The starting design was a 67-residue minibinder that laid two helices across the Obg domain of the GTPase Obg from Acinetobacter baumannii. Its structures, and every gain, loss or tie described here, were computed rather than measured.

Target sequence: MRFVDEAVITVEAGDGGNGVASFRREKFVPFGGPDGGDGGRGGSIYIQADDDTSTLVDYRYTRKFRAERGKNGAGANCTGRGGEDVVLKVPVGTTIVDTDSGDIIGDLVEDGQRVMVASGGEGGLGNTHFKSSTNRAPRKCTTGTKGEFREIRLELKVL

Starting design: MTIEELYNLEDDLSDAQQAVYALIMEELEKEEEGEGDDDVLAAYYALYFYLESKQDDVEAELREARQ

Predicted starting complex, target first:
């Protein structure tokens, strides 16, 4: 009989931050040139095999993992900071399965092997990117994209 | 607060900020049409960045809780 240690968790990568529409504050000019910065990338979630980890038991108690959002852009060409990634440690020999599709996301057979299980969203563009000779003070910016959300099963087959 | 409660608060703050972001975009469009109101736009930006600061507070608590 094969012993199986398993856990089902949700992983949610961070959303990308928004770009903003901002304008330099210049005396006597209602709208100065654009200075809106981009949003930052959302943090991603990885799973990494680790020799010092022997069971999946902690994942039965803590089942929800979220990476940080990318920060929104700001004025003065301030690009938002990227969100911090999350790295989840599992035993060597852990297989990662997407519960919705049944696809194998990864099979971690060596210490230090790492796989991305949820990709962070992309940051949006600030209005500075849309400046042109015919639109010197653009009011356009774009939204950051959503990070991936997955429910995954971690399976450790131990003989 | 628990980590789950912090995630729920993070969701609420993000949803609120996205709603304010949509209002900012609508007001900027009005300004291109000559109908904007500078005081309204300033109020929306103030709220937008206030919500940003509250999200930063939640993230700081989450970092502390994960240690």
């Amino acid at each position: 009989m094969r012993f199986v240690d398993e856990a089902v968790i949700t992983v949610e990568a961070g959303d990308g931050g928004n770009g903003v529409a901002s304008f330099r504050r210049e005396k006597f000019v209602p709208f100065g040139g654009p200075d809106g910065g981009d949003g930052g990338r959302g943090g991603s979630i990885y799973i990494q095999a680790d020799d010092d980890t022997s069971t999946l038991v902690d994942y039965r108690y803590t089942r929800k993992f979220r990476a940080e959002r990318g920060k929104n852009g700001a004025g003065a060409n301030c690009t938002g900071r990227g969100g911090e990634d999350v790295v989840l440690k599992v035993p060597v020999g852990t297989t990662i399965v997407d519960t919705d599709s049944g696809d194998i996301i990864g099979d971690l057979v060596e210490d230090g092997q790492r796989v991305m299980v949820a990709s962070g969203g992309e940051g949006g563009l600030g209005n500075t990117h849309f400046k042109s000779s015919t639109n010197r003070a653009p009011r356009k910016c774009t939204t950051g994209t959503k990070g991936e959300f997955r429910e995954i099963r971690l399976e450790l087959k131990v003989l | 607060m628990t980590i789950e409660e912090l995630y729920n608060l993070e969701d609420d703050l993000s949803d609120a900020q996205q709603a304010v972001y949509a209002l900012i975009m609508e007001e900027l469009e009005k300004e291109e049409e000559g109908e904007g109101d500078d005081d309204v736009l300033a109020a929306y930006y103030a709220l937008y960045f206030y919500l940003e600061s509250k999200q930063d507070d939640v993230e700081a608590e989450l970092r502390e809780a994960r240690q």

Along helix 1, the binder's Tyr7, Glu10 and Asp11 met a target strand at Arg66, its Tyr21 lay against the target's Asn18 and Cys141, and its Leu28 and Glu32 reached the target's Arg139. Helix 2 presented Tyr45, Tyr48 and Phe49 to the target loops around Val20 and Asn72, and acidic side chains to the target's Arg69 and Lys71. All replacements were in the binder, each set made on the running best.

With Y7R and Y21V in place, the binder was predicted to underperform the starting design by a wide margin. Tyr7 had rested against the target's Lys64 and Arg66, and Tyr21 had hydrogen-bonded to the backbone of its Gly19. The variant could not be placed reliably. Either a new positive charge beside basic residues or the loss of the ring at 21 could have been responsible.

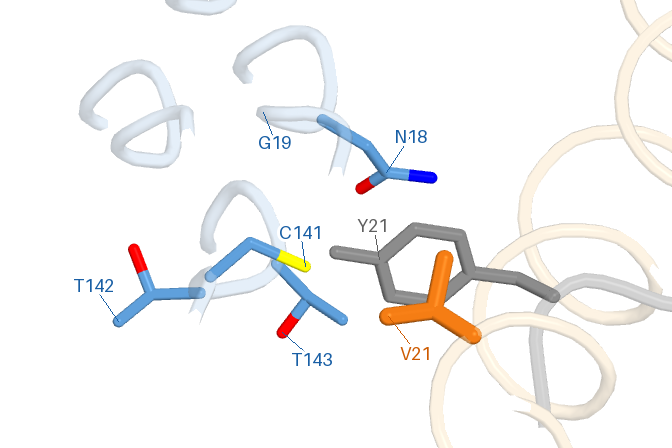
Y21V is shown near the target's Asn18, Gly19 and Cys141, with the old side chain gray, the new one orange and target residues blue. The close-ups each come from a single predicted structure, whose polar contacts are dashed; the text counts only contacts that most of the models share.

The expected effect of L28S and F49R was that binding got neither stronger nor weaker. Serine still reached the target's Arg139, while arginine gave up the phenylalanine's contact with target Ala74. The salt bridge from the binder's Glu52 to target Arg69 also disappeared, suggesting that neither interaction was essential.

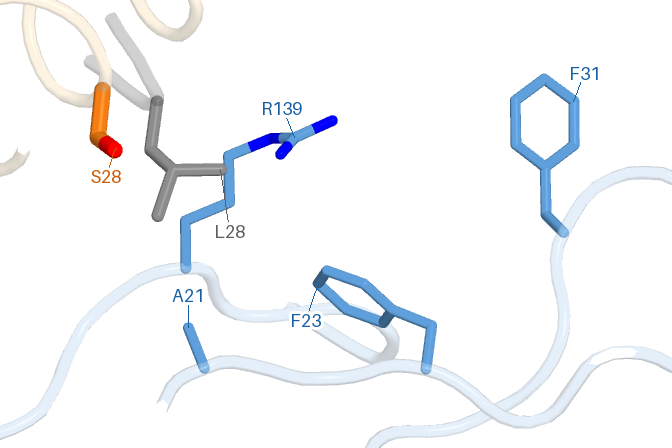
L28S is shown with the target's Ala21, Phe23 and Arg139.

Predicted affinity following D11E and L28A turned out much lower. Asp11 had formed a salt bridge with the target's Arg66 and Leu28 had leaned on its Arg139, but no dependable binding arrangement emerged for the variant. Since a small serine had been tolerated at 28, I would suspect the longer acid at 11, though neither replacement was tested alone.

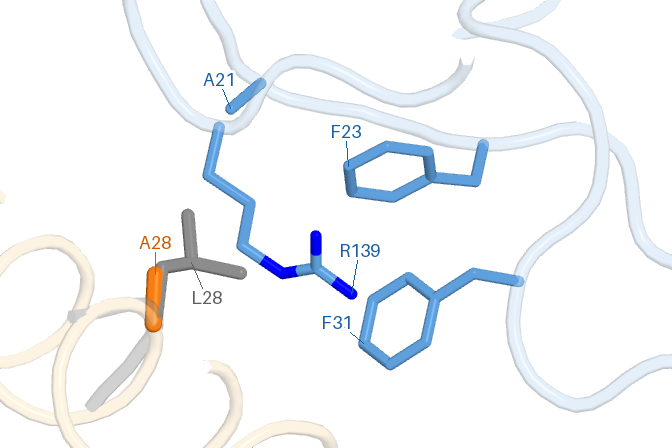
L28A, laid onto the earlier design's pose, is shown with the target's Ala21, Phe23 and Arg139.

For the L28W and Y48Q design, modelled affinity relative to the running best fell. Tryptophan extended the contact at 28 from the target's Arg139 to its Ala21 and Phe23. Glutamine, however, only grazed target Asn72, where Tyr48 had covered both that residue and Val20. The binder's Gln17 and Tyr21 lost hydrogen bonds too, so the pair may have unsettled the middle of the interface.

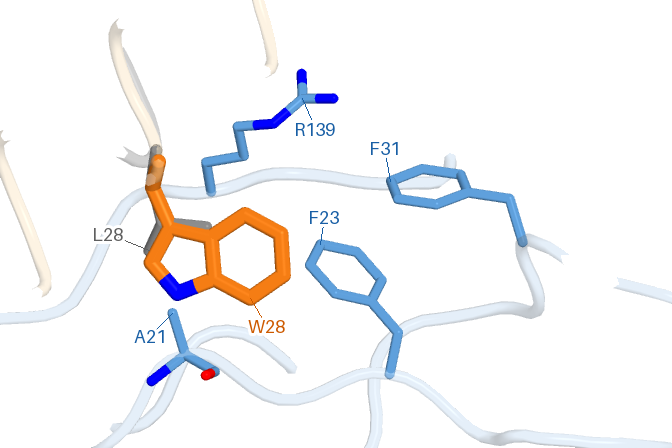
L28W is shown with the target's Ala21, Phe23 and Arg139.

The E31L and E32N design was expected to bind the target better, and it became the running best. Leucine settled against the target's Arg139, which Glu31 had only brushed, and asparagine kept the contact at 32 while adding a hydrogen bond to that arginine's backbone. The binder's Tyr45 also gained contact with target Val20. Neither glutamate had formed a salt bridge with Arg139, so a close fit plausibly counted for more here than opposite charge.

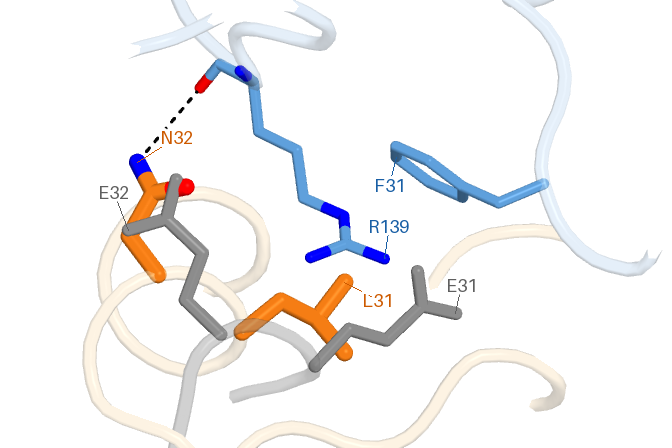
E31L and E32N are shown with the target's Phe31 and Arg139.

With Y21S and E52Y in place, the binder was predicted to fall far short of the running best. Tyr21 by now spanned the target's Asn18 and Cys141 through Thr143, whereas serine offered just a hydrogen bond to Asn18. Tyrosine at 52 lay against target Lys71 and Asn72 but lacked the glutamate's hydrogen bond to Asn72 and salt bridge to Arg69. Losing the broad ring at 21 was a likely contributor.

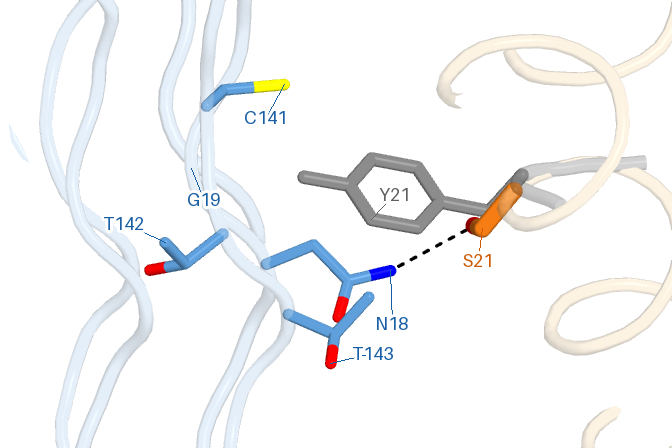
Y21S is shown with the target's Asn18, Gly19 and Cys141 through Thr143.

The predicted effect of M25L and L31I was to leave binding as it stood. Leucine took over the methionine's contact with the target's Cys141, and isoleucine remained against its Arg139. Both sites apparently accepted another hydrophobic side chain of similar size.

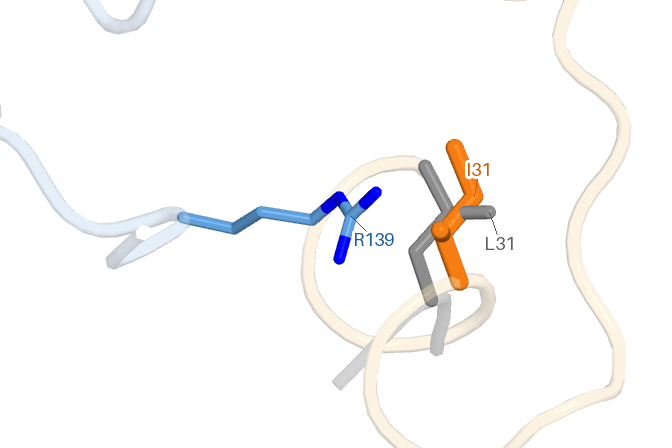
L31I is shown beside the target's Arg139.

Computed affinity following E4Y and E10K came out far lower. Glu4 had been paired with the target's Lys64 and Glu10 with its Arg66, and neither new residue held a steady contact. The binder's Tyr7 also lost its backbone hydrogen bond to Arg66. Removing acids and adding a lysine probably made helix 1 a poorer partner for this basic strand.

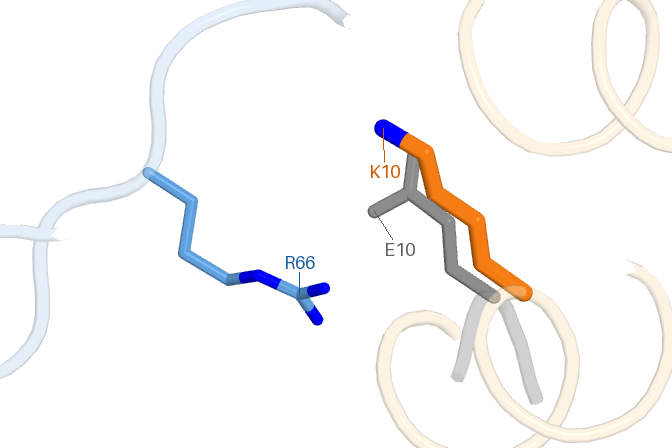
E10K is shown near the target's Arg66.

For the Y7W and M25K design, predicted affinity rose, and both replacements were carried forward. Tryptophan preserved the contacts with the target's Lys64 and Arg66, including the backbone hydrogen bond. Lysine only skimmed target Cys141 through Thr143, where methionine had sat against Cys141. A larger ring might cover the long basic side chains better, but the contacts did not clearly explain the gain.

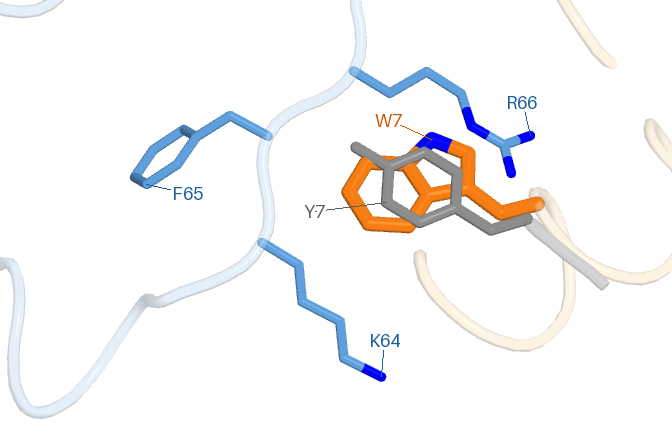
Y7W is shown with the target's Lys64, Phe65 and Arg66.

The E4G and F49L design was expected to bind about as well as the running best. Glycine gave up the salt bridge to the target's Lys64, and leucine lost the phenylalanine's faint contacts with its Val20 and Gly73. The binder's Glu52 also let go of target Arg69 and lost its hydrogen bond to Asn72. The original side chains at 4 and 49 therefore looked dispensable.

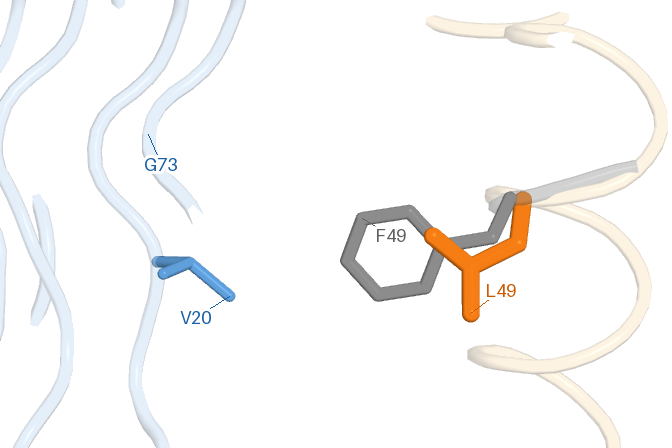
F49L is shown near the target's Val20 and Gly73.

With Q18H and Y45I in place, the modelled binder badly underperformed the running best. Histidine did not reproduce the glutamine's hydrogen bond to the target's Asn18. Isoleucine made no lasting contact, whereas Tyr45 had rested on target Val20 and hydrogen-bonded to the backbone of Ala21. The binder's Tyr21, Leu28 and Leu31 lost contacts as well, as though the original pair had helped to seat helix 1.

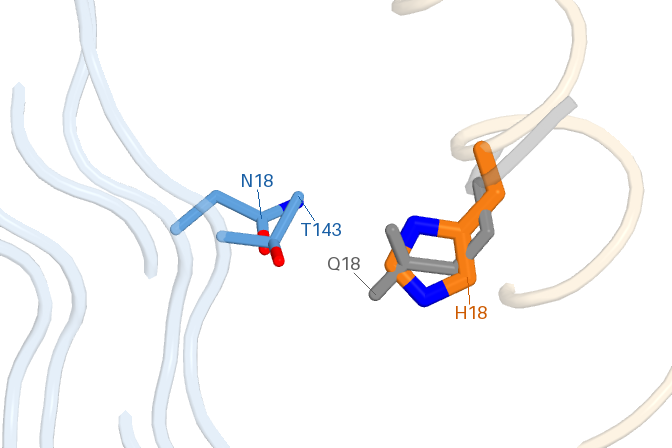
Q18H is shown with the target's Asn18 and Thr143.

The predicted effect of E4Y and L28V was much weaker binding. Tyrosine lay against the target's Lys64 in place of the salt bridge, and valine kept target Arg139 but no longer reached Ala21. The hydrogen bond from the binder's Gln18 to target Asn18 also went. Both designs containing E4Y had fared poorly while glycine was tolerated, hinting at trouble with the tyrosine itself, although valine may have contributed.

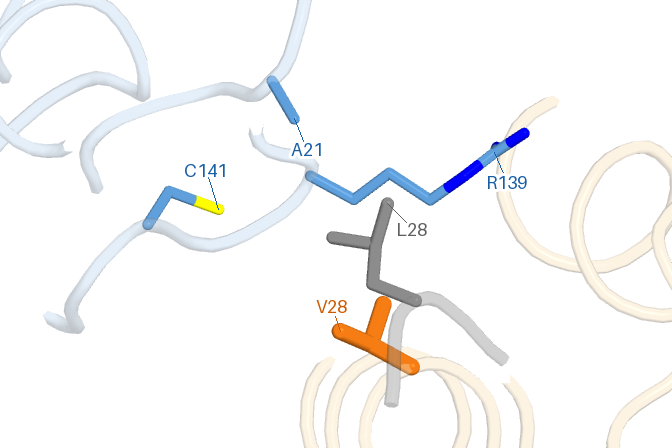
L28V is shown with the target's Ala21, Arg139 and Cys141.

Predicted affinity following S14Y and E52D turned out higher, making this the running best. Ser14 had held no steady contact, but tyrosine reached the target's Arg69. The shorter acid at 52 kept the hydrogen bond to target Asn72 and released Arg69, which now paired with the binder's Asp11. Trp7 lost its backbone hydrogen bond, and the binder's Gln55 and Asp56 also left Arg69. That arginine had in effect passed from helix 2 to helix 1, where a ring and an acid may have suited it better.

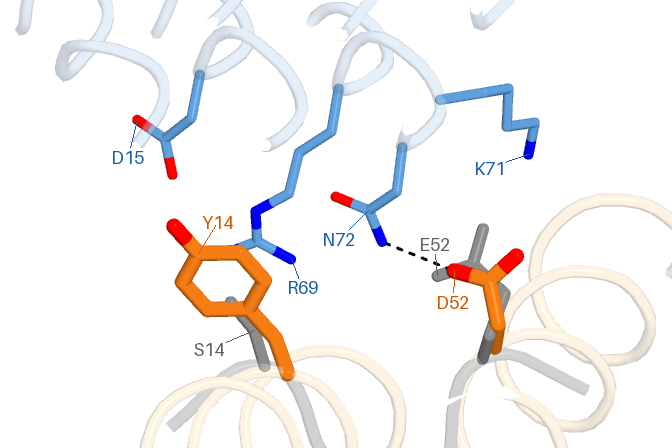
S14Y and E52D are shown with the target's Asp15, Arg69, Lys71 and Asn72.

For the Y14M and L28F design, computed affinity fell steeply. Methionine still met the target's Arg69 and also reached its Asp15, while phenylalanine touched target Ala21 and Arg139 as leucine had. Elsewhere, the binder's Asp11 lost its bridge to Arg69, and Tyr48 slipped off target Asn72. A flexible methionine might position the arginine less well than a ring, or the added bulk at 28 might have shifted the helix.

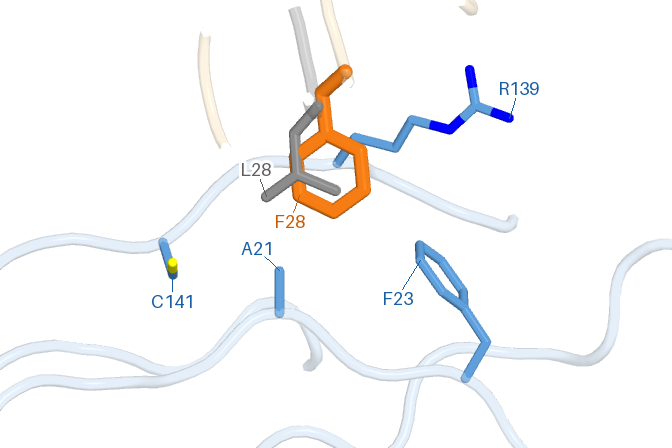
L28F is shown with the target's Ala21, Phe23, Arg139 and Cys141.

The L9I and Y21F design was expected to bind about the same. Position 9 stayed clear of the target. Phenylalanine still covered target Asn18 and Cys141 through Thr143, although the tyrosine's hydrogen bonds to the backbones of Gly19 and Thr142 were gone. This suggested that the ring mattered more than its hydroxyl.

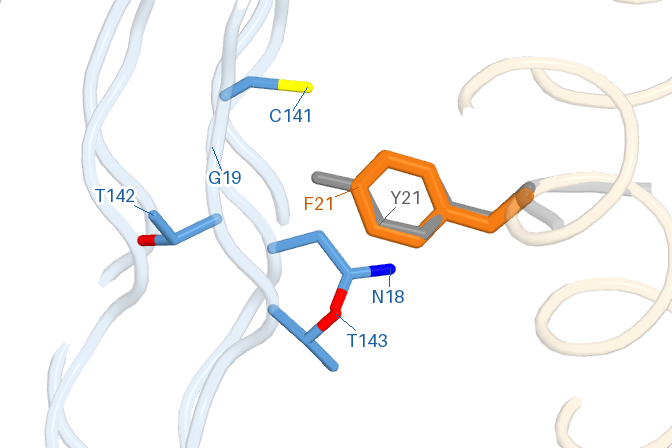
Y21F is shown with the target's Asn18, Gly19 and Cys141 through Thr143.

With K25Y and R66K in place, the binder was predicted to underperform the running best. In that model Lys25 lay against the target's Cys141 and hydrogen-bonded to its backbone, whereas tyrosine made only glancing contact. The binder's Tyr21 also lost touch with target Thr142. The binder's residue 66 was marginal to the interface before and after, so a poorly fitting ring at 25 seemed the likelier cause.

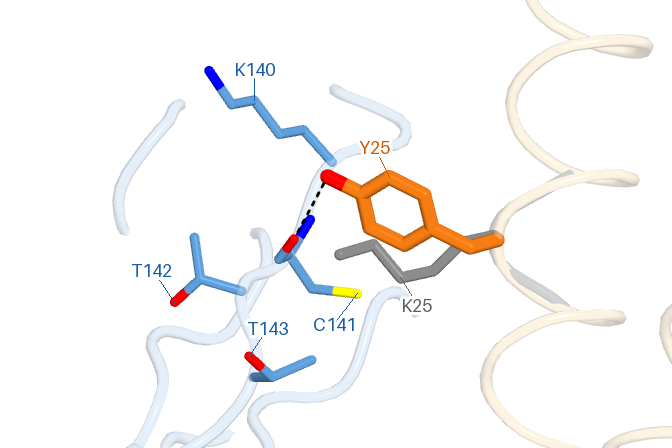
K25Y is shown with the target's Lys140 through Thr143.

The expected effect of G34D and E59Q was no real change in binding. Position 34, in the binder's loop, made no steady contact either way. Glutamine traded the salt bridge with the target's Lys71 for contact with its Glu68. Meanwhile the binder's Asp52 picked up Lys71 and its Glu10 picked up target Arg69, perhaps compensating.

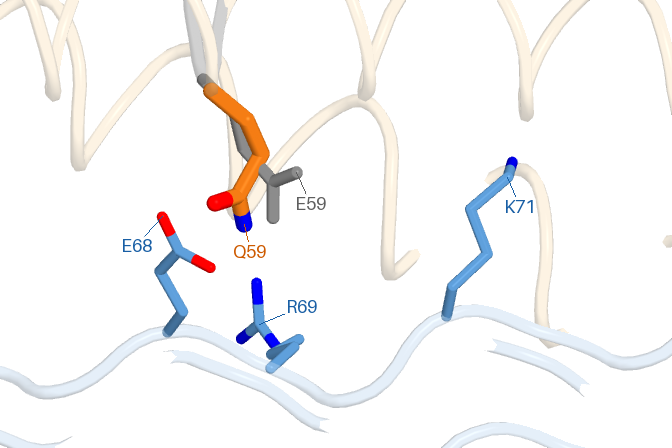
E59Q is shown with the target's Glu68, Arg69 and Lys71.

Modelled affinity following Y21R and L28F was much lower. Arginine retained the hydrogen bonds to the backbones of the target's Gly19 and Thr142, but no longer covered its Asn18 or Cys141. Phenylalanine stayed with target Arg139 and left Ala21, while the binder's Leu31 and Asn32 stopped resting against Arg139. The result fitted a need for a ring at 21, but L28F had already appeared in another poor design and could have shared the blame.

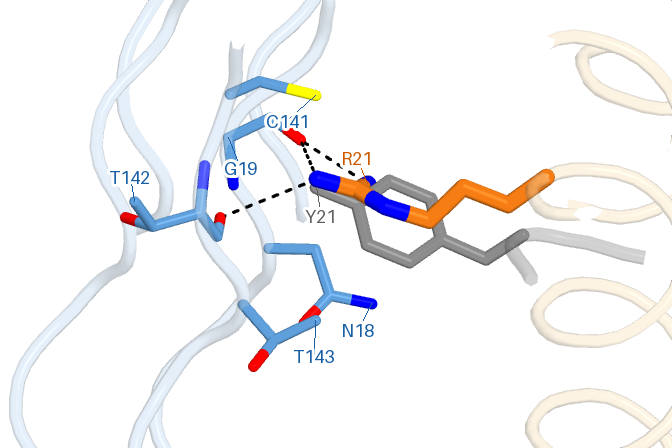
Y21R is shown with the target's Asn18, Gly19 and Cys141 through Thr143.

For the Y21W and N32I design, predicted affinity stayed level. Tryptophan covered the target's Asn18, Cys141 and Thr143, and hydrogen-bonded to Thr143 instead of the Gly19 and Thr142 backbones. Isoleucine stayed against target Arg139, which lost the binder's Leu28 but gained a salt bridge with its Asp38. Once again a different aromatic ring appeared adequate at 21.

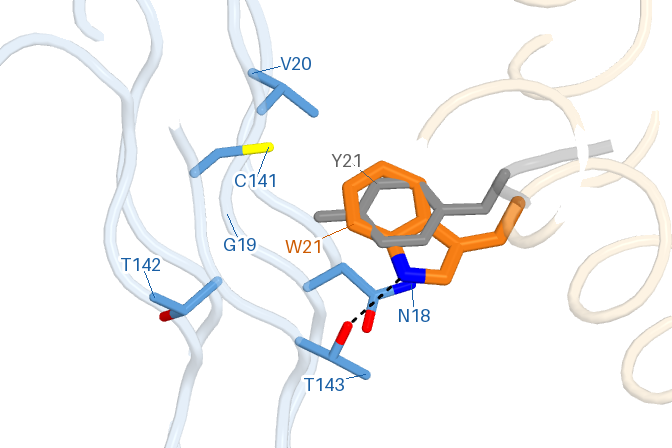
Y21W is shown with the target's Asn18 through Val20 and Cys141 through Thr143.

The best design overall was thus the one that combined E31L and E32N, Y7W and M25K, and S14Y and E52D. It was predicted to bind far better than the start, with a confidently modelled interface.

Final design: MTIEELWNLEDDLYDAQQAVYALIKEELEKLNEGEGDDDVLAAYYALYFYLDSKQDDVEAELREARQ

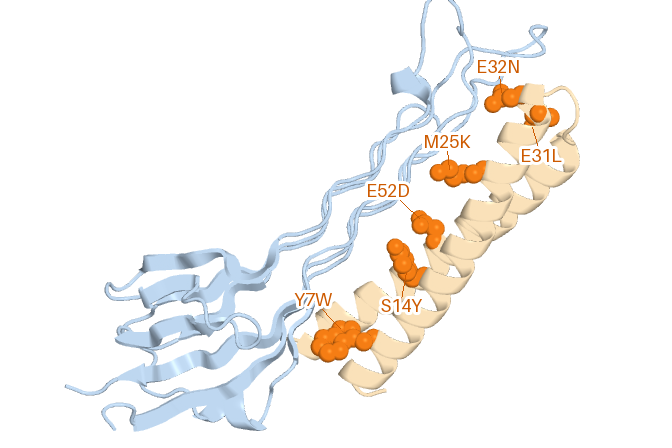
The final complex is shown with the target pale blue, the binder pale orange and the side chains that differ from the start as orange spheres.

Taken together, the predictions favored aromatic rings along helix 1: tryptophan at 7 against the target's Lys64 and Arg66, tyrosine at 14 against its Arg69, and tyrosine, phenylalanine or tryptophan at 21 across its Asn18 and Cys141 through Thr143. They favored acids at binder positions 10 and 11 facing the basic target residues, and a flexible side chain such as lysine at 25. Around the target's Arg139 they favored leucine at 28, leucine or isoleucine at 31, and asparagine or isoleucine at 32. In the middle of the interface, the preferred binder residues were Gln18 for target Asn18, Tyr45 for target Val20 and Ala21, and Tyr48 and Asp52 for target Asn72. Binder positions 9, 34, 49 and 59 tolerated the changes tried.

The predictions argued against a non-aromatic residue at 21, positive charge at 7 or 10, tyrosine at 4, bulky rings at 25 or 28, and giving up the tyrosines at 45 and 48. Because every replacement came with a partner, each of these preferences remained an inference from paired changes.